User: What chemical problem does this site on ribosome-binding factor A from Phytoplasma pose for a 93-residue minibinder?

Target: MSNLILERMSSIIHRELVSIVNKVIQNSQIGFISITDVKLTKDCSIAKIFYTIIEKKPEILNLAKNTLEKNKKIIRQDLAGKIRKKIRYIPDLIFEYDYELLHGQRIEELLNKLNN

Starting binder: GEFEKLGKKYENKSPEAFIKIVGIAIVAQLIRVKQLGKDTTIVKVNLKEWKLLQKQYKEIQAKKKRDEDDEDDIKSIKEALSELMKNLDFILQ

Predicted structure:
């Protein structure tokens, strides 16, 4: 599968997940869940969904992880209903907290301190 | 909150108008977050998501004729934009 087709499919999945995840998961302690990236495997069997949340306390991060895992089937069902005309195989979803986004922010902050 | 109310005011306007107001709202919130010295990460993610939605709409807009699948896509774009507007209310809480 070409990289352009994978990028288009990832973009469509990303768009749909913006609303689906936050409609399915309504928990005031978690707040809203931002989808930072969607990476598909080449065979489109798995979609890795990177996310972040506003409140980054360890207990809230663990709550978000567990809540996403508990609701994975429902989220996938809703995604399937939105995209089945465009994507024949609905990928299995793996939710992963975006640690790269967190590390990038810390490195930028450190560099800003050194320049100041 | 204020952004959810603004979103509801514009969600039934043209898709172009709704996309524009959502982009303006995200930039306004980014400026507020920067001025307060707070973490801009979530607002920057919202901006990236807005750019993705705008691109998808422009691709539909470039078609000579819209079909039923295009109208479904526009509806999905608007639902995602509405979610981004609601989420702006949480960023400074």
């Amino acid at each position: 599968m070409s990289n352009l087709i994978l990028e288009r499919m990832s973009s469509i999945i990303h768009r749909e997940l913006v609303s689906i995840v936050n409609k399915v998961i309504q928990n005031s302690q978690i707040g809203f869940i931002s989808i930072t990236d969607v990476k598909l495997t080449k065979d489109c069997s798995i979609a890795k969904i990177f996310y972040t949340i506003i409140e980054k306390k360890p207990e809230i991060l663990n709550l978000a992880k567990n809540t996403l895992e508990k609701n994975k089937k429902i989220i996938r069902q809703d995604l399937a209903g939105k995209i089945r005309k465009k994507i024949r195989y609905i990928p299995d979803l793996i939710f992963e907290y975006d640690y790269e986004l967190l590390h990038g922010q810390r490195i930028e902050e450190l560099l800003n301190k050194l320049n100041n | 909150g204020e952004f959810e109310k603004l979103g509801k005011k514009y969600e039934n306007k043209s898709p172009e108008a709704f996309i524009k107001i959502v982009g303006i709202a995200i930039v306004a919130q980014l400026i507020r977050v920067k001025q307060l010295g707070k973490d801009t990460t979530i607002v920057k993610v919202n901006l990236k998501e807005w750019k993705l939605l705008q691109k998808q709409y422009k691709e539909i807009q470039a078609k000579k004729k819209r079909d039923e699948d295009d109208e479904d896509d526009i509806k999905s774009i608007k639902e995602a934009l509405s979610e981004l507007m609601k989420n702006l209310d949480f960023i400074l809480q």

Advisor: The site mixes charged helical surfaces with exposed hydrophobic side chains and a strand edge. A binder has to cover the greasy parts while satisfying the polar groups it takes away from water. Every structure and outcome here is a computational prediction, with no assay behind it.

User: The first trial changes the binder's glutamate 49 to glutamine. What happens?

Advisor: Predicted affinity increases, and this becomes the current lead. Both side chains hydrogen-bond to the backbone of target Ile35, though Gln49 gives up packing against target Val18. Elsewhere, binder Lys44 gains a salt bridge to target Glu108. A neutral amide may be easier than a carboxylate to bury beside the strand.

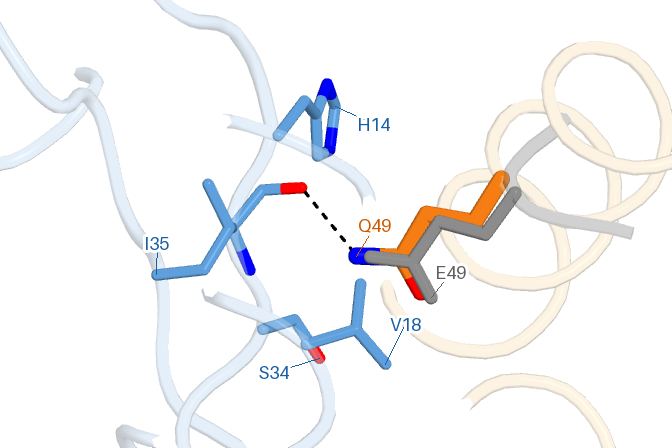
Glutamate 49 (gray) to glutamine (orange), with target His14, Val18, Ser34 and Ile35 in blue. Here and below, any dashes link polar atoms that lie close in one sampled model; the text follows the consensus of the predictions, so the two can differ.

User: What about glutamine 56 to tryptophan with aspartate 73 to alanine?

Advisor: The pair is expected to reduce affinity greatly. In the current lead, Gln56 hydrogen-bonds to target Ser11 and Arg15, while Asp73 forms salt bridges with target Arg15 and Lys86. The variant cannot be placed reliably on the target. Disrupting this polar network is a likely cause, but neither mutation can be blamed alone.

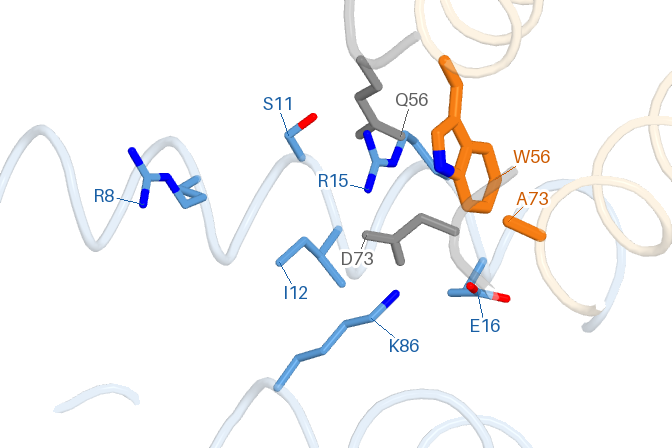
Glutamine 56 to tryptophan and aspartate 73 to alanine, with target Ser11, Arg15 and Lys86.

User: And lysine 44 to glycine with phenylalanine 90 to tyrosine?

Advisor: Predicted affinity increases, so both are carried forward. Gly44 loses the salt bridge to target Glu108. Phe90 only grazes target Ile54, whereas Tyr90 lies against target Gly31, Phe32 and Ile54. Binder Leu47 also gains contact with target Leu110. Broader packing may outweigh the lost charge pair, though each mutation's share is unknown.

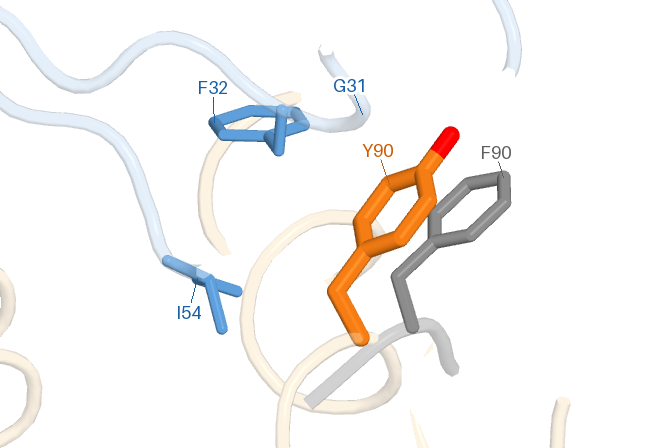
Phenylalanine 90 to tyrosine, with target Gly31, Phe32 and Ile54.

User: How does isoleucine 42 to serine fare?

Advisor: Predicted affinity decreases sharply. Ile42 only brushes target Ser34 and Thr52 in the current lead, and Ser42 only brushes target Ile54, so direct contacts explain little. However, binder Tyr90 and Ile91 both lose their packing against Ile54, suggesting that a bulky hydrophobe at 42 supports the surrounding patch.

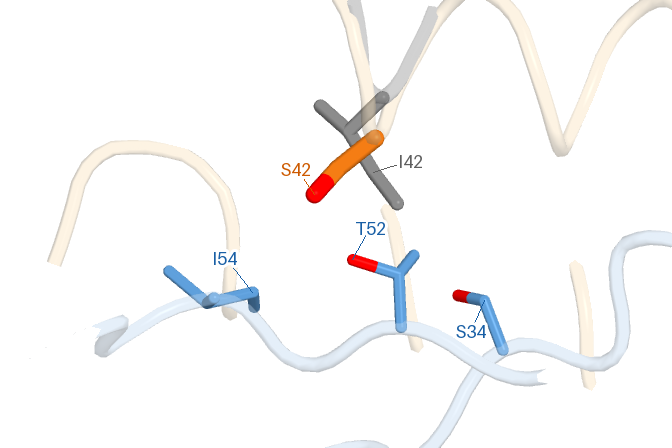
Isoleucine 42 to serine, with target Ser34, Thr52 and Ile54.

User: What follows from alanine 80 to isoleucine plus glutamate 83 to phenylalanine?

Advisor: A large decrease in predicted affinity. Both original residues rest against target Val18, and Glu83 also meets target Ser19. No dependable bound arrangement emerges for the variant. Two larger side chains may overcrowd this meeting of helices, though the trial does not separate them.

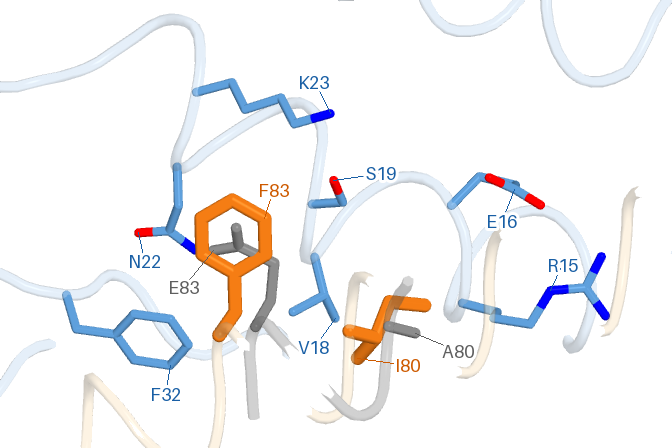
Alanine 80 to isoleucine and glutamate 83 to phenylalanine, with target Val18, Ser19 and Asn22.

User: What does asparagine 87 to glutamine do?

Advisor: It is expected to enhance affinity greatly, and it joins the current lead. Gln87 keeps contact with target Phe32 but loses the hydrogen bond to target Ser34, which by itself does not explain a gain. The extra methylene may let the interface settle differently: binder Ile42 now meets Phe32, Gln49 meets target Val18, and the Ala80 backbone hydrogen-bonds to target Ser19, although some other packing is lost.

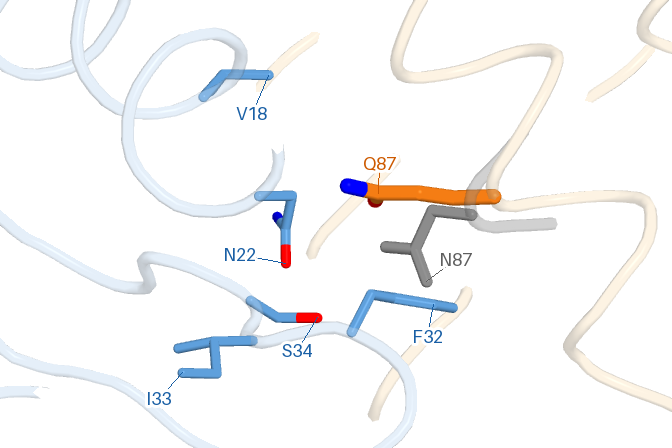
Asparagine 87 to glutamine, with target Phe32, Ile33 and Ser34.

User: And isoleucine 42 to leucine?

Advisor: Predicted affinity is essentially unchanged, so Ile42 stays. Either isomer sits against target Phe32 and Ile54. Together with the serine result, this suggests that hydrophobic bulk matters more here than exact branching.

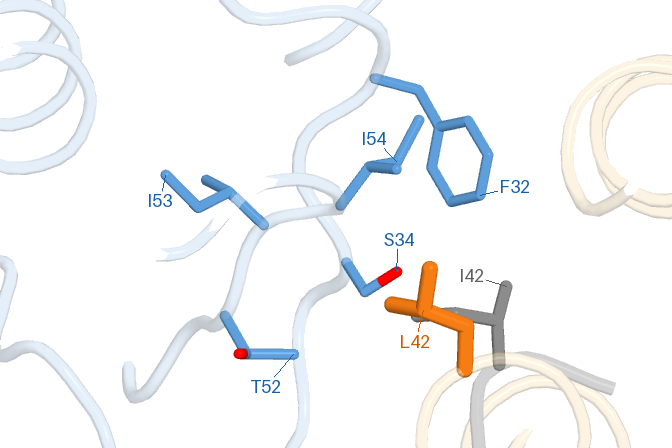
Isoleucine 42 to leucine, with target Phe32 and Ile54.

User: What about leucine 52 to threonine with isoleucine 77 to glutamate?

Advisor: Together they are expected to reduce affinity substantially. Leu52 lies across target Ser11, His14 and Arg15, while Ile77 only skims Arg15. The variant's placement is too uncertain to read new contacts. Threonine may cover too little of the target helix, or glutamate may be poorly accommodated in place of a hydrophobe.

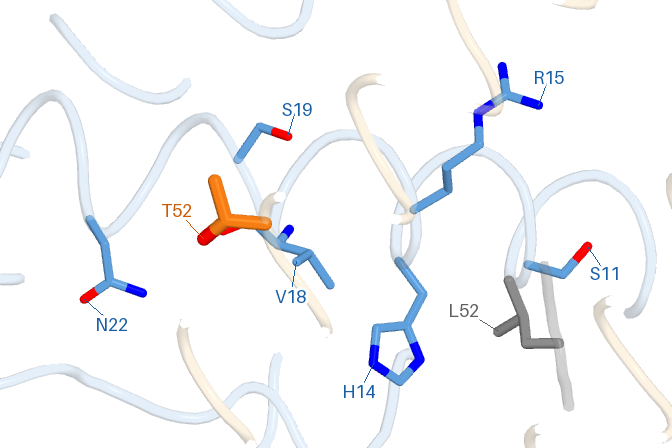
Leucine 52 to threonine, overlaid on the earlier design's pose, with target Ser11, His14 and Arg15.

User: How about valine 45 to alanine with aspartate 69 to tyrosine?

Advisor: Predicted affinity decreases steeply. Val45 presses against target Thr36, which Ala45 scarcely reaches. Tyr69 gains packing against target Lys85, where Asp69 has only a glancing contact, but binder Ile42 loses target Phe32. Poorer coverage of the strand is a plausible cause, though the tyrosine could also contribute.

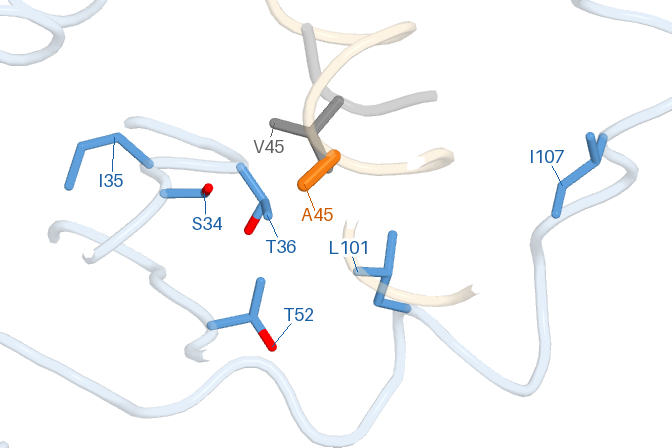
Valine 45 to alanine, with target Ser34, Thr36 and Thr52.

User: What comes of lysine 48 to glutamine and serine 82 to alanine?

Advisor: Predicted affinity holds about level, and neither is kept. Lys48 hydrogen-bonds to the backbone of target Thr36, while Gln48 makes only light contact there. Binder position 82 has no persistent target contact with either side chain. That hydrogen bond seems dispensable, although a new salt bridge from binder Asp72 to target Lys85 may compensate.

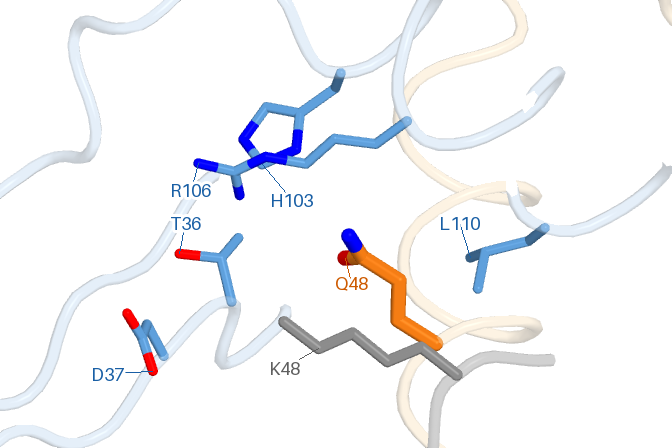
Lysine 48 to glutamine, with target Thr36, Arg106 and Leu110.

User: What is the effect of leucine 53 to glutamate?

Advisor: It is expected to reduce affinity. Glu53 keeps leucine's packing against target Arg15 and adds a salt bridge to it. Yet binder Lys48 and Gln49 lose their hydrogen bonds to the target backbone at Thr36 and Ile35. The new charge pair may not repay the cost of desolvating a carboxylate and disturbing the strand contacts.

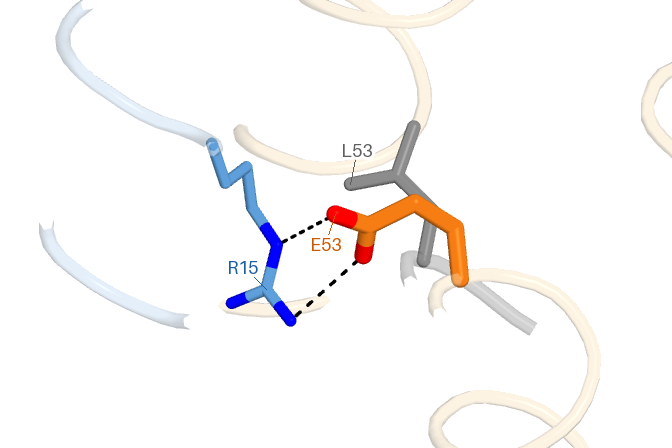
Leucine 53 to glutamate, with target Arg15.

User: And tyrosine 90 to isoleucine?

Advisor: There is little change in predicted affinity, and Tyr90 remains. Both side chains contact target Phe32, so nonpolar surface appears sufficient here without an aromatic ring or hydroxyl.

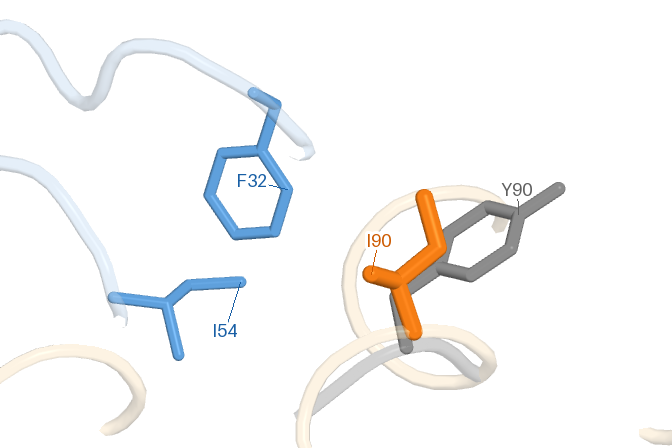
Tyrosine 90 to isoleucine, with target Phe32 and Ile54.

User: What about aspartate 39 to glycine with leucine 47 to isoleucine?

Advisor: Predicted affinity stays about the same, so the current lead stands. Gly39 loses a salt bridge to target Lys56. Ile47 keeps leucine's contact with target Leu110 and extends to target Lys113 and Leu114. The changes may cancel, or both may matter little.

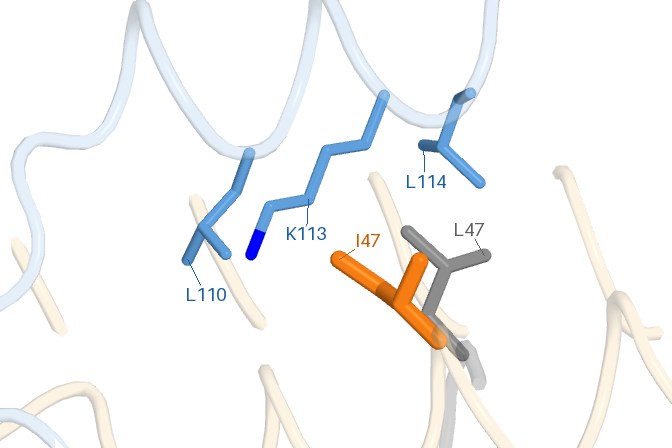
Leucine 47 to isoleucine, with target Leu110, Lys113 and Leu114.

User: How does leucine 53 to aspartate fare?

Advisor: Predicted affinity decreases greatly. Asp53 forms a salt bridge with target Arg15 but loses leucine's packing against it, and binder Ile42, Lys48 and Gln49 each lose a contact. The order of leucine, then glutamate, then aspartate suggests that covering the arginine with nonpolar surface is worth more at this position than pairing with its charge.

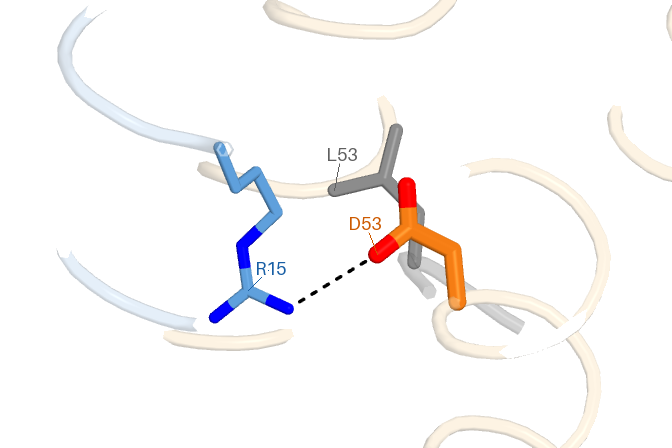
Leucine 53 to aspartate, with target Arg15.

User: What happens with glutamine 56 to isoleucine?

Advisor: This mutation is expected to reduce affinity severely. Gln56 hydrogen-bonds to target Arg15 and to both the backbone and side chain of target Ser11. The variant yields no trustworthy bound structure, but isoleucine's side chain cannot form such bonds. With Asp73 intact this time, the result points to a need for the amide itself.

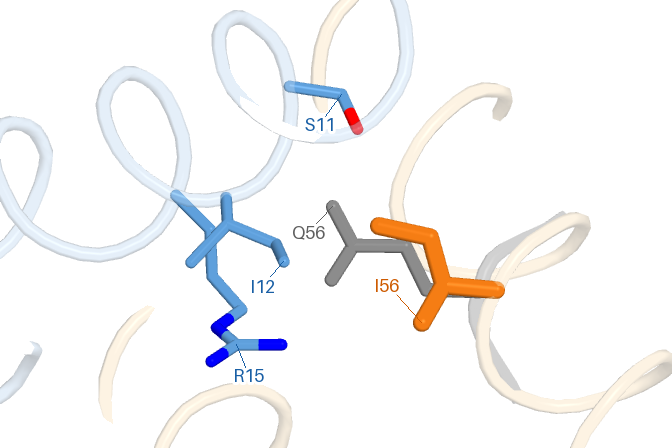
Glutamine 56 to isoleucine, overlaid on the earlier design's pose, with target Ser11, Ile12 and Arg15.

User: And leucine 30 to lysine with glutamine 49 to glutamate?

Advisor: A large decrease in affinity is predicted. Leu30 rests against target Leu111, whereas Lys30 finds no lasting partner on the target. Glu49 still meets target Val18 but loses the hydrogen bond to target Ile35. This agrees with the first trial's preference for glutamine, though losing the leucine may also be costly.

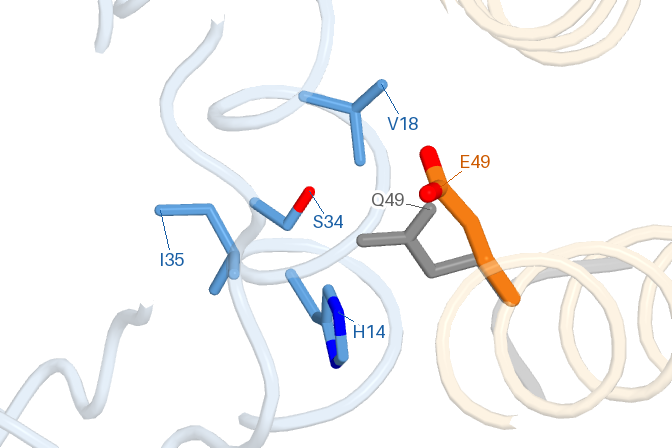
Glutamine 49 to glutamate, with target His14, Val18 and Ile35.

User: What does leucine 52 to tyrosine do?

Advisor: Predicted affinity decreases sharply. Leu52 fits against target Ser11, His14 and Arg15, but Tyr52 retains only a faint contact with Ser11. The larger residue thus covers less. This position probably needs leucine's size and shape, which also fits the paired trial containing threonine.

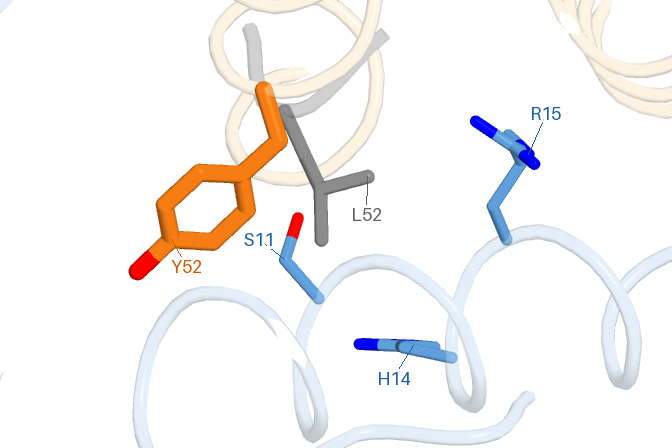
Leucine 52 to tyrosine, with target Ser11, His14 and Arg15.

User: Which design comes out best overall?

Advisor: The one carrying lysine 44 to glycine, glutamate 49 to glutamine, asparagine 87 to glutamine and phenylalanine 90 to tyrosine. Its predicted affinity is far above the starting binder's, and its interface is modelled with confidence.

Final binder: GEFEKLGKKYENKSPEAFIKIVGIAIVAQLIRVKQLGKDTTIVGVNLKQWKLLQKQYKEIQAKKKRDEDDEDDIKSIKEALSELMKQLDYILQ

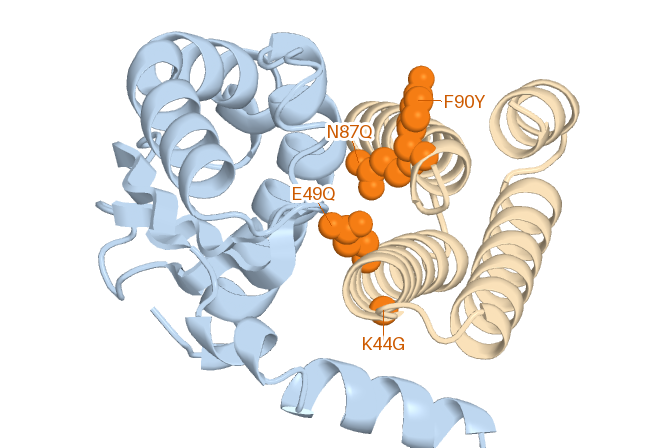
The whole final complex, with the target pale blue, the binder pale orange and side chains that differ from the start as orange spheres.

User: So what does this target want from a binder?

Advisor: The predictions favor an interface carried mainly by the binder's third and fourth helices, with a close fit around target Arg15. Binder Leu52 and Leu53 supply nonpolar cover there and Gln56 supplies hydrogen bonds. Asp73 adds salt bridges, although its own contribution is not isolated.

Near the strand, they favor neutral Gln49 against the backbone of target Ile35. Around target Phe32, they favor isoleucine or leucine at binder position 42, glutamine at 87, and either tyrosine or isoleucine at 90. Paired trials suggest, less firmly, keeping binder Leu30, Val45, Ala80 and Glu83, while the polar contacts of Asp39 and Lys48 look replaceable.

On the binder, the predictions argue against serine at 42, tyrosine at 52, an acid at 53, a hydrophobe at 56, and added bulk at 80 and 83 together. An extra salt bridge appears to be a poor trade when it costs packing or hydrogen bonds to the target backbone.